User: Which surface of the target, a DUF3783 domain-containing protein from Lachnospiraceae, does this nanobody cover?

Target: MRSSVLCYNLKGTKKGKQIAMIFGFLGYKVRHVEKEEYMLPVGALAGTDKAEDAASVCAEDGFSDEMLVINAASEDMMDKALFLMRKEGIKIGLKAMLTPSNREWTSIALHDEIQKEHEYMKEMERNKKD

Starting nanobody: EVQLLESGGGEVQPGGSLRLSCAASGFTFSDFAMSWYRQAPGKQREWVSTISDDGSTAYAESVKGRFTISRDNAKNTLYLQMSSLRAEDTAVYYCAKNFDEDQPYSSGMASWGQGTLVTVKP

Here is the predicted structure of the unmutated complex.
């Protein structure tokens, strides 16, 4: 199984180029997901080199947050990618691993779920001195 | 690959105590944050506690003061000491390795164990 990473709202940015360099160096197939593809299952996007079929289904609103969906062939591959991102100071707040349980989710649904958790955890950090 | 094996669950009376353990293998345990989550029947999975690689701890408000998370890096083992148990603590408790050191609480970037059942009987 080949590793891949789905990148959202990073195309053409310095951060997006750094991410593509890191994941590409490690052997990941890097894919920039377009808003027209947001209603396709994330597992399908991660498993294909081309997403022209995504143009047949458009997300009504989409989202503008940076996000990564990481399909690592092994947990070692995951650890290496995250280590290099941290070493290079690259911060992406919305990240998820591709799993058997979420591979059928759309990018919209996955973004909503990750964003809710991210906001909850930020609130927890602001309160932890108590 | 990452393997997480929880143990220590069981039945206990209200006000009682239990100690959960999680044996970890397949990664350099000391390099990663580790977390406990729980899932009661019919409810969504709920974050309980996290211990970072540097030993810093954080707790959900519902368990603060009653639960203590700890780790033994020499034994590759994560612990949860539960005290003053209540009926609402009844759940399957899951050990989790957090891959993302910048967001060690993220369930979407975690590997999970199979869980151990804790039942607090009235």
């Amino acid at each position: 199984m080949r590793s891949s990473v789905l990148c959202y709202n990073l195309k053409g940015t310095k951060k997006g180029k750094q991410i593509a360099m890191i994941f590409g160096f490690l052997g990941y197939k890097v894919r920039h997901v377009e808003k027209e593809e947001y209603m396709l299952p994330v597992g399908a996007l991660a498993g294909t080199d081309k997403a022209e079929d995504a143009a047949s289904v458009c997300a009504e609103d989409g989202f503008s947050d940076e996000m990564l969906v990481i399909n690592a062939a092994s947990e070692d591959m995951m650890d290496k990618a995250l280590f290099l991102m941290r070493k290079e100071g690259i911060k992406i707040g919305l990240k998820a691993m591709l799993t058997p349980s979420n591979r059928e989710w759309t990018s919209i649904a996955l973004h909503d779920e990750i964003q809710k958790e991210h906001e909850y955890m930020k609130e927890m950090e602001r309160n932890k001195k108590d | 690959e990452v393997q997480l094996l929880e143990s220590g669950g069981g039945e206990v009376q209200p006000g009682g105590s239990l100690r959960l353990s999680c044996a970890a293998s397949g990664f350099t345990f000391s390099d990663f944050a580790m977390s406990w989550y729980r899932q009661a029947p019919g409810k969504q999975r709920e974050w309980v506690s996290t211990i970072s690689d540097d030993g810093s701890t954080a707790y959900a408000e519902s368990v603060k003061g009653r639960f203590t998370i700890s780790r033994d890096n020499a034994k590759n083992t994560l612990y949860l000491q539960m005290s003053s148990l209540r009926a609402e603590d009844t759940a399957v408790y899951y050990c989790a390795k957090n891959f993302d050191e910048d967001q060690p609480y993220s369930s979407g970037m975690a590997s999970w164990g199979q869980g151990t059942l804790v039942t607090v009987k009235p």

Reply: It covers a strand, K95 to M97, and the helices on either side, mainly using its CDR3 loop. Numbering is sequential along each chain, with no antibody scheme. All structures and binding outcomes here come from computation, not measurement.

User: Binder M109 rests against target M78, L82, K95, A96 and M97. Does M109E make the binder stickier?

Reply: No, it is predicted to be far less sticky, with no reliable pose. Burying a charge in this largely greasy patch is probably costly.

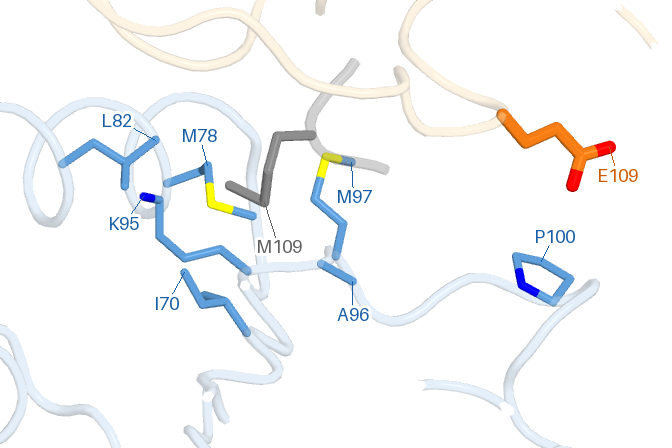
M109E laid onto the earlier pose, with the old side chain gray, the new one orange, and target residues including M78, L82 and M97 blue. Throughout, dashed lines are the polar contacts of just the one model drawn; only those that persist from model to model count as bonds in the text.

User: Binder D102 forms a salt bridge with target R86. Is D102Q with M109W an improvement on the start?

Reply: No, the prediction is a large step backward, and the docking is uncertain. Tryptophan may be too bulky, though losing the charge pair could also matter.

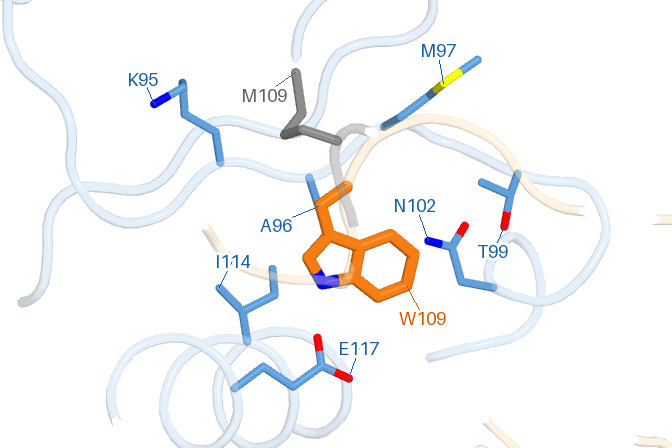
M109W beside target K95, A96 and M97.

User: Binder G108 shares a backbone hydrogen bond with target M97. How does binding shift with G108F?

Reply: Predicted binding shifts upward, making this the best design so far. F108 keeps that bond and nestles among target A96, W105, L110, E113, I114 and E117. Its ring apparently fills a pocket that glycine leaves empty.

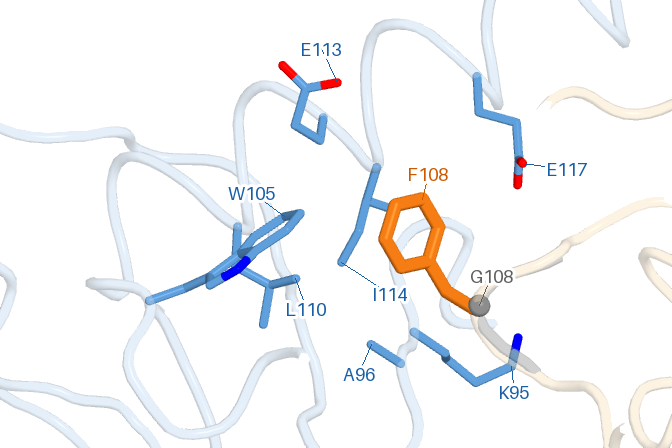
G108F with target A96, W105, L110 and I114.

User: Binder Y59, in CDR2, only grazes target M124. Would you expect Y59I to destabilise the complex?

Reply: No, modelled stability stays about the same. Isoleucine also just brushes M124, suggesting a peripheral position. The edit is not kept.

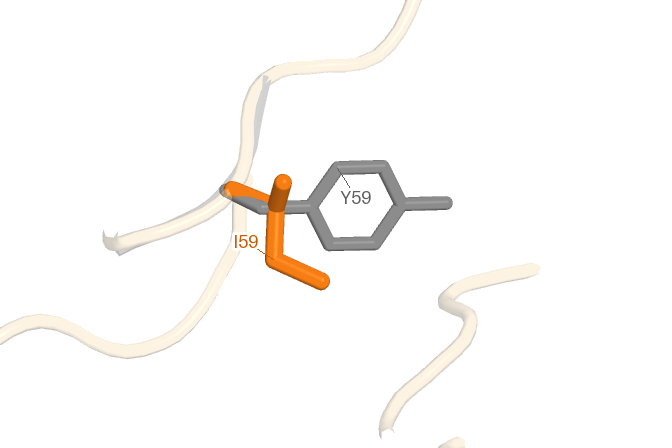
Y59I, with no target residue close enough to draw.

User: Binder S111 hydrogen-bonds to target E75. If S111F is combined with Y59N at the edge and F108V in the pocket, does binding suffer?

Reply: Yes, predicted binding suffers badly, and no dependable pose emerges. Valine may underfill the pocket, and phenylalanine cannot replace serine's side-chain hydrogen bond, but this step doesn't separate the causes.

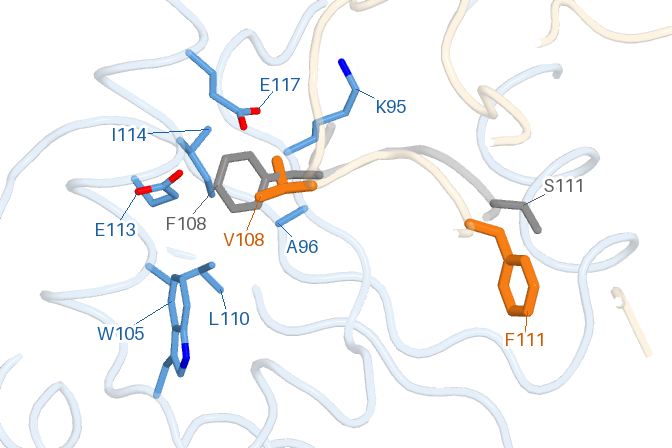
F108V and S111F, with target A96, W105 and I114.

User: Binder S106 lightly touches target K95 and E117. Does S106N, with F108G in the pocket and M109L in the greasy patch, make the binder stickier?

Reply: No, it is computed to be much less sticky. N106 hydrogen-bonds to the backbone of target K95, and L109 sits much as methionine does, while G108 retains only its backbone bond. The emptied pocket is the likeliest cause, though it isn't isolated here.

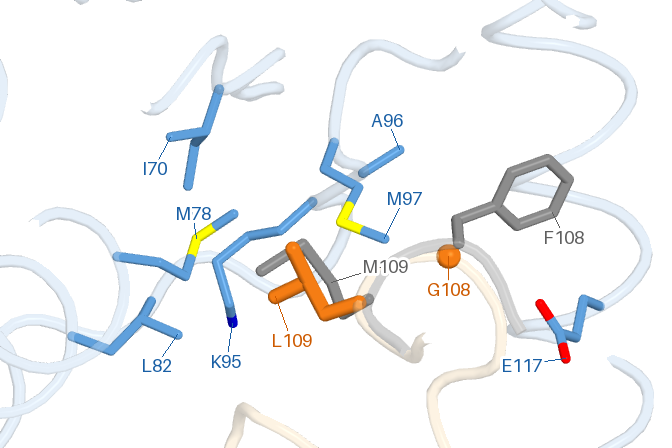
M109L and F108G near target M78, L82, A96 and M97.

User: Binder F99 lies against target E75, M78, D79 and M97. Does F99I, with the pocket edit F108M, improve on the best design so far?

Reply: No, it is a large predicted setback, with no trustworthy placement. Both edits swap a flat ring for another hydrophobic shape, so greasiness alone seems insufficient at one or both sites.

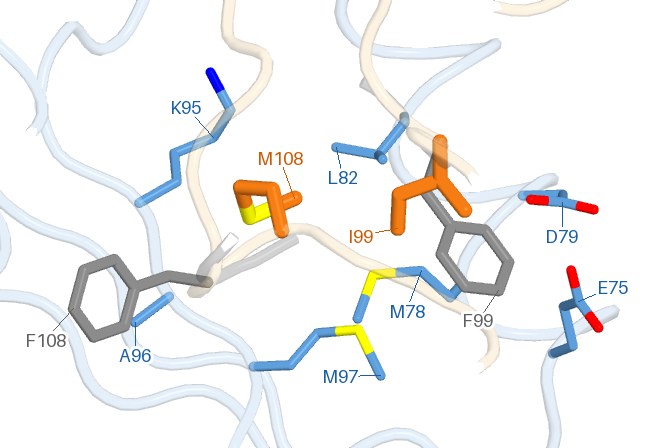
F108M and F99I with target E75, M78, D79 and M97.

User: Binder E101 pairs with the charge of target R86, and binder S107 hydrogen-bonds to target E117. How does binding shift with E101Q, S106N and S107N?

Reply: It hardly shifts in the prediction. Q101 hydrogen-bonds to R86, N106 to the backbone of target K95, and N107 to E117. These polar contacts plausibly substitute for the old ones. Only G108F carries forward.

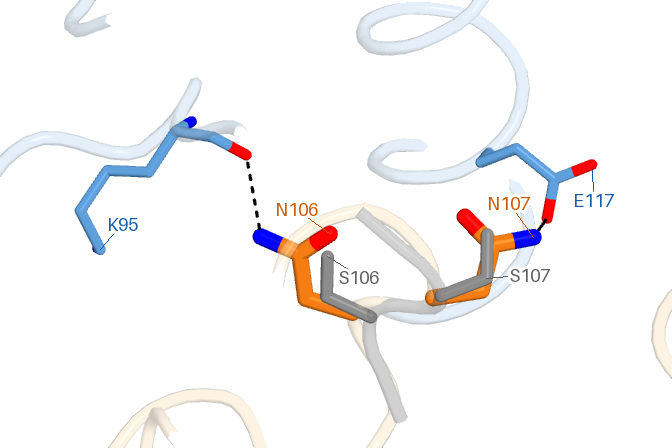
S107N and S106N beside target K95 and E117.

User: Would you expect F99H with E101P, replacing the ring by target D79 and that same salt bridge, to destabilise the complex?

Reply: No, the complex is predicted to be stabilised, and both edits are kept. H99 still contacts target M78 and M97 and adds a hydrogen bond to D79. P101 leans on target R86, while binder Q103 loses its bond to target H118. Histidine may suit this partly acidic site and proline may stiffen the loop, but neither can take sole credit.

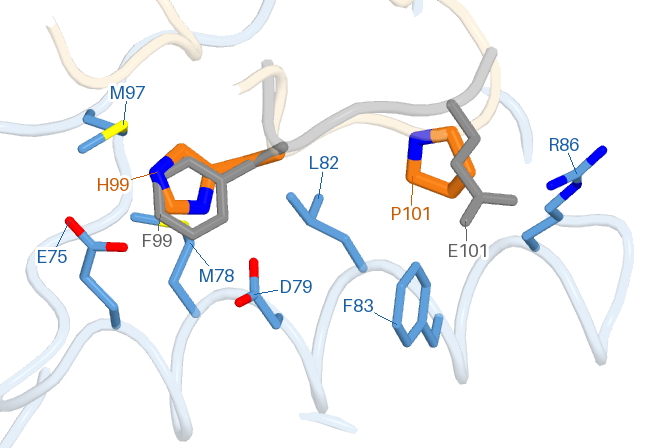
F99H and E101P with target M78, D79, R86 and M97.

User: Binder Y105 lies on target M121 and E125, while binder S106 skims target E117 and binder S111 bonds to target E75. With Y105M, S106D and S111Y, does binding suffer?

Reply: Yes, modelled binding drops sharply. M105 touches only M121, D106 sits near the likewise negative E117, and Y111 meets E75 without the hydrogen bond. Binder H99 also loses its bond to target D79. Repulsion and lost bonds probably outweigh some added packing by binder F108 and M109.

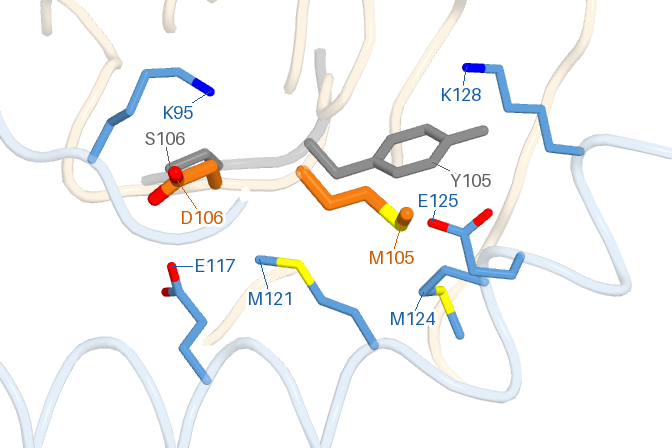
Y105M and S106D near target E117, M121 and E125.

User: Binder F32, in CDR1, rests on target D79. Does F32L make the binder stickier?

Reply: No, it is predicted to be less sticky. L32 makes no lasting target contact, presumably because it lacks the ring's reach.

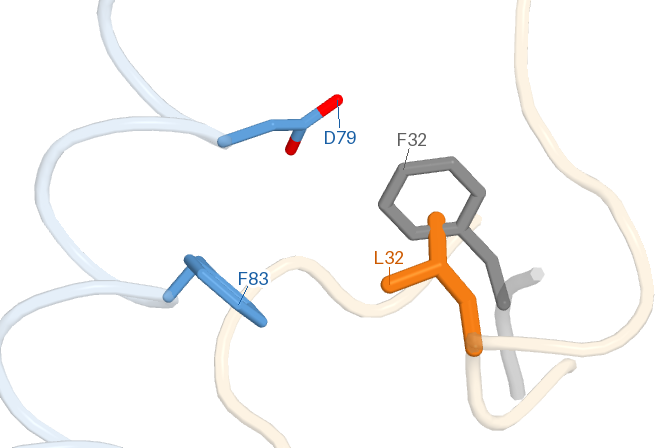
F32L beside target D79 and F83.

User: Binder D100 forms a salt bridge with target K95, while binder A58 and A110 just reach target K128 and M97, respectively. Are A58G, D100Y and A110V together an improvement?

Reply: Yes, a predicted improvement, and this becomes the best design so far. Y100 lies against target L82 and K95, V110 still only grazes M97, and G58 has no steady contact. Binder Q103 trades target G93 for E125, binder P104 meets target H118 and M121, and binder D102 loses a salt bridge to target K91. Tyrosine packing and a resettled loop may explain the gain, but the edits aren't tested apart.

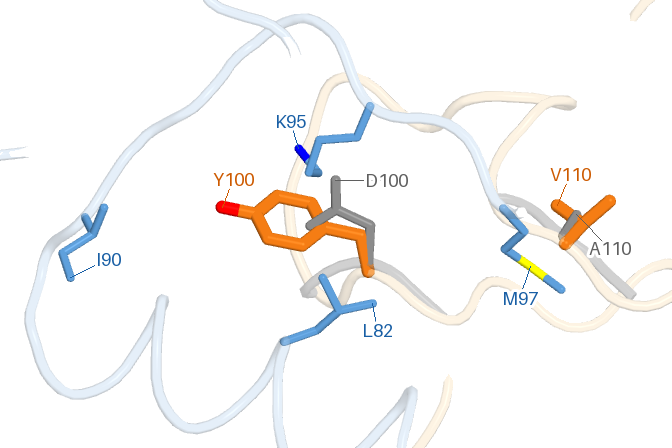
D100Y and A110V with target L82, K95 and M97.

User: Given that light touch on target M97, would you expect V110W to destabilise the complex?

Reply: Yes, severe destabilisation is predicted, with no clear pose. The sparse contacts don't explain it; perhaps the loop has no room for tryptophan.

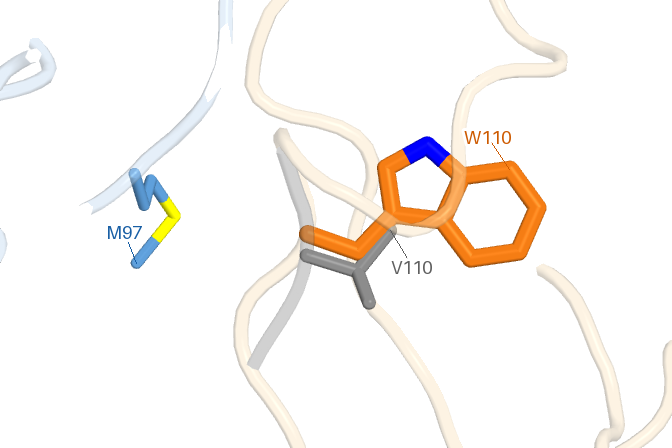
V110W beside target M97.

User: Binder F108 occupies the pocket around target W105, L110 and I114. Does binding suffer with F108H?

Reply: Yes, computed binding suffers greatly. H108 keeps the backbone bond and adds a hydrogen bond to target N102, but loses target L110 and E117. Binder P101 also parts from target F83. A smaller, polar ring seems a poor match for this pocket.

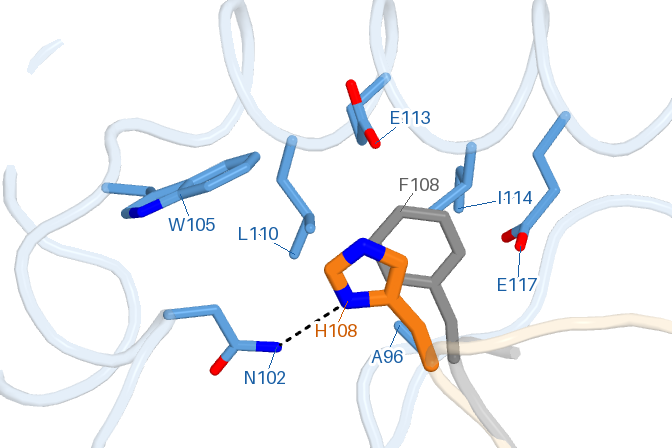
F108H among target N102, W105, L110 and I114.

User: How does binding shift with F108G alone in that pocket?

Reply: Predicted binding shifts far downward, and the pose becomes unreliable. This isolated edit supports the inference that the ring anchors the loop.

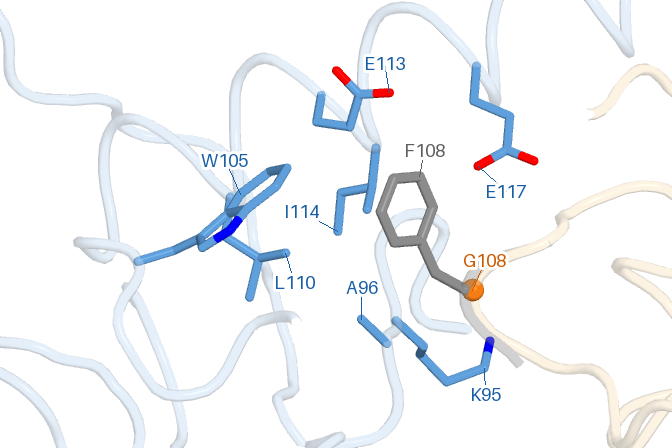
F108G with target A96, W105, L110 and I114.

User: Which design ranks best overall?

Reply: The one carrying A58G, F99H, D100Y, E101P, G108F and A110V. It has a confidently modelled interface and is predicted to bind far better than the start.

Its sequence: EVQLLESGGGEVQPGGSLRLSCAASGFTFSDFAMSWYRQAPGKQREWVSTISDDGSTGYAESVKGRFTISRDNAKNTLYLQMSSLRAEDTAVYYCAKNHYPDQPYSSFMVSWGQGTLVTVKP

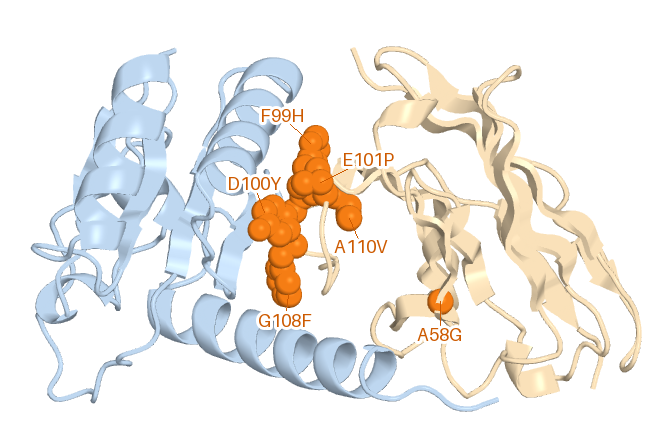
The whole final complex, with the target pale blue, the binder pale orange, and side chains that differ from the start as orange spheres.

User: What does this target want from a binder?

Reply: The predictions favor a hydrophobic CDR3 anchor: phenylalanine at binder position 108, its backbone bonded to target M97, and methionine at 109 against target L82 and the strand. Around it, they favor binder H99 together with P101, by target D79 and R86, and aromatic F32. Binder Y100, which arrives with two other edits, adds packing on target L82 and K95.

Polar contacts complete the modelled interface: binder S106 and S107 with target E117, binder K97 and S111 with target E75, and binder D102 with target R86.

The predictions argue against glycine or histidine at 108, a negative charge at 109, tryptophan at 110 and leucine at 32. Less certainly, because those edits come in groups, they also disfavor an acid at 106 and aromatic rings at 111.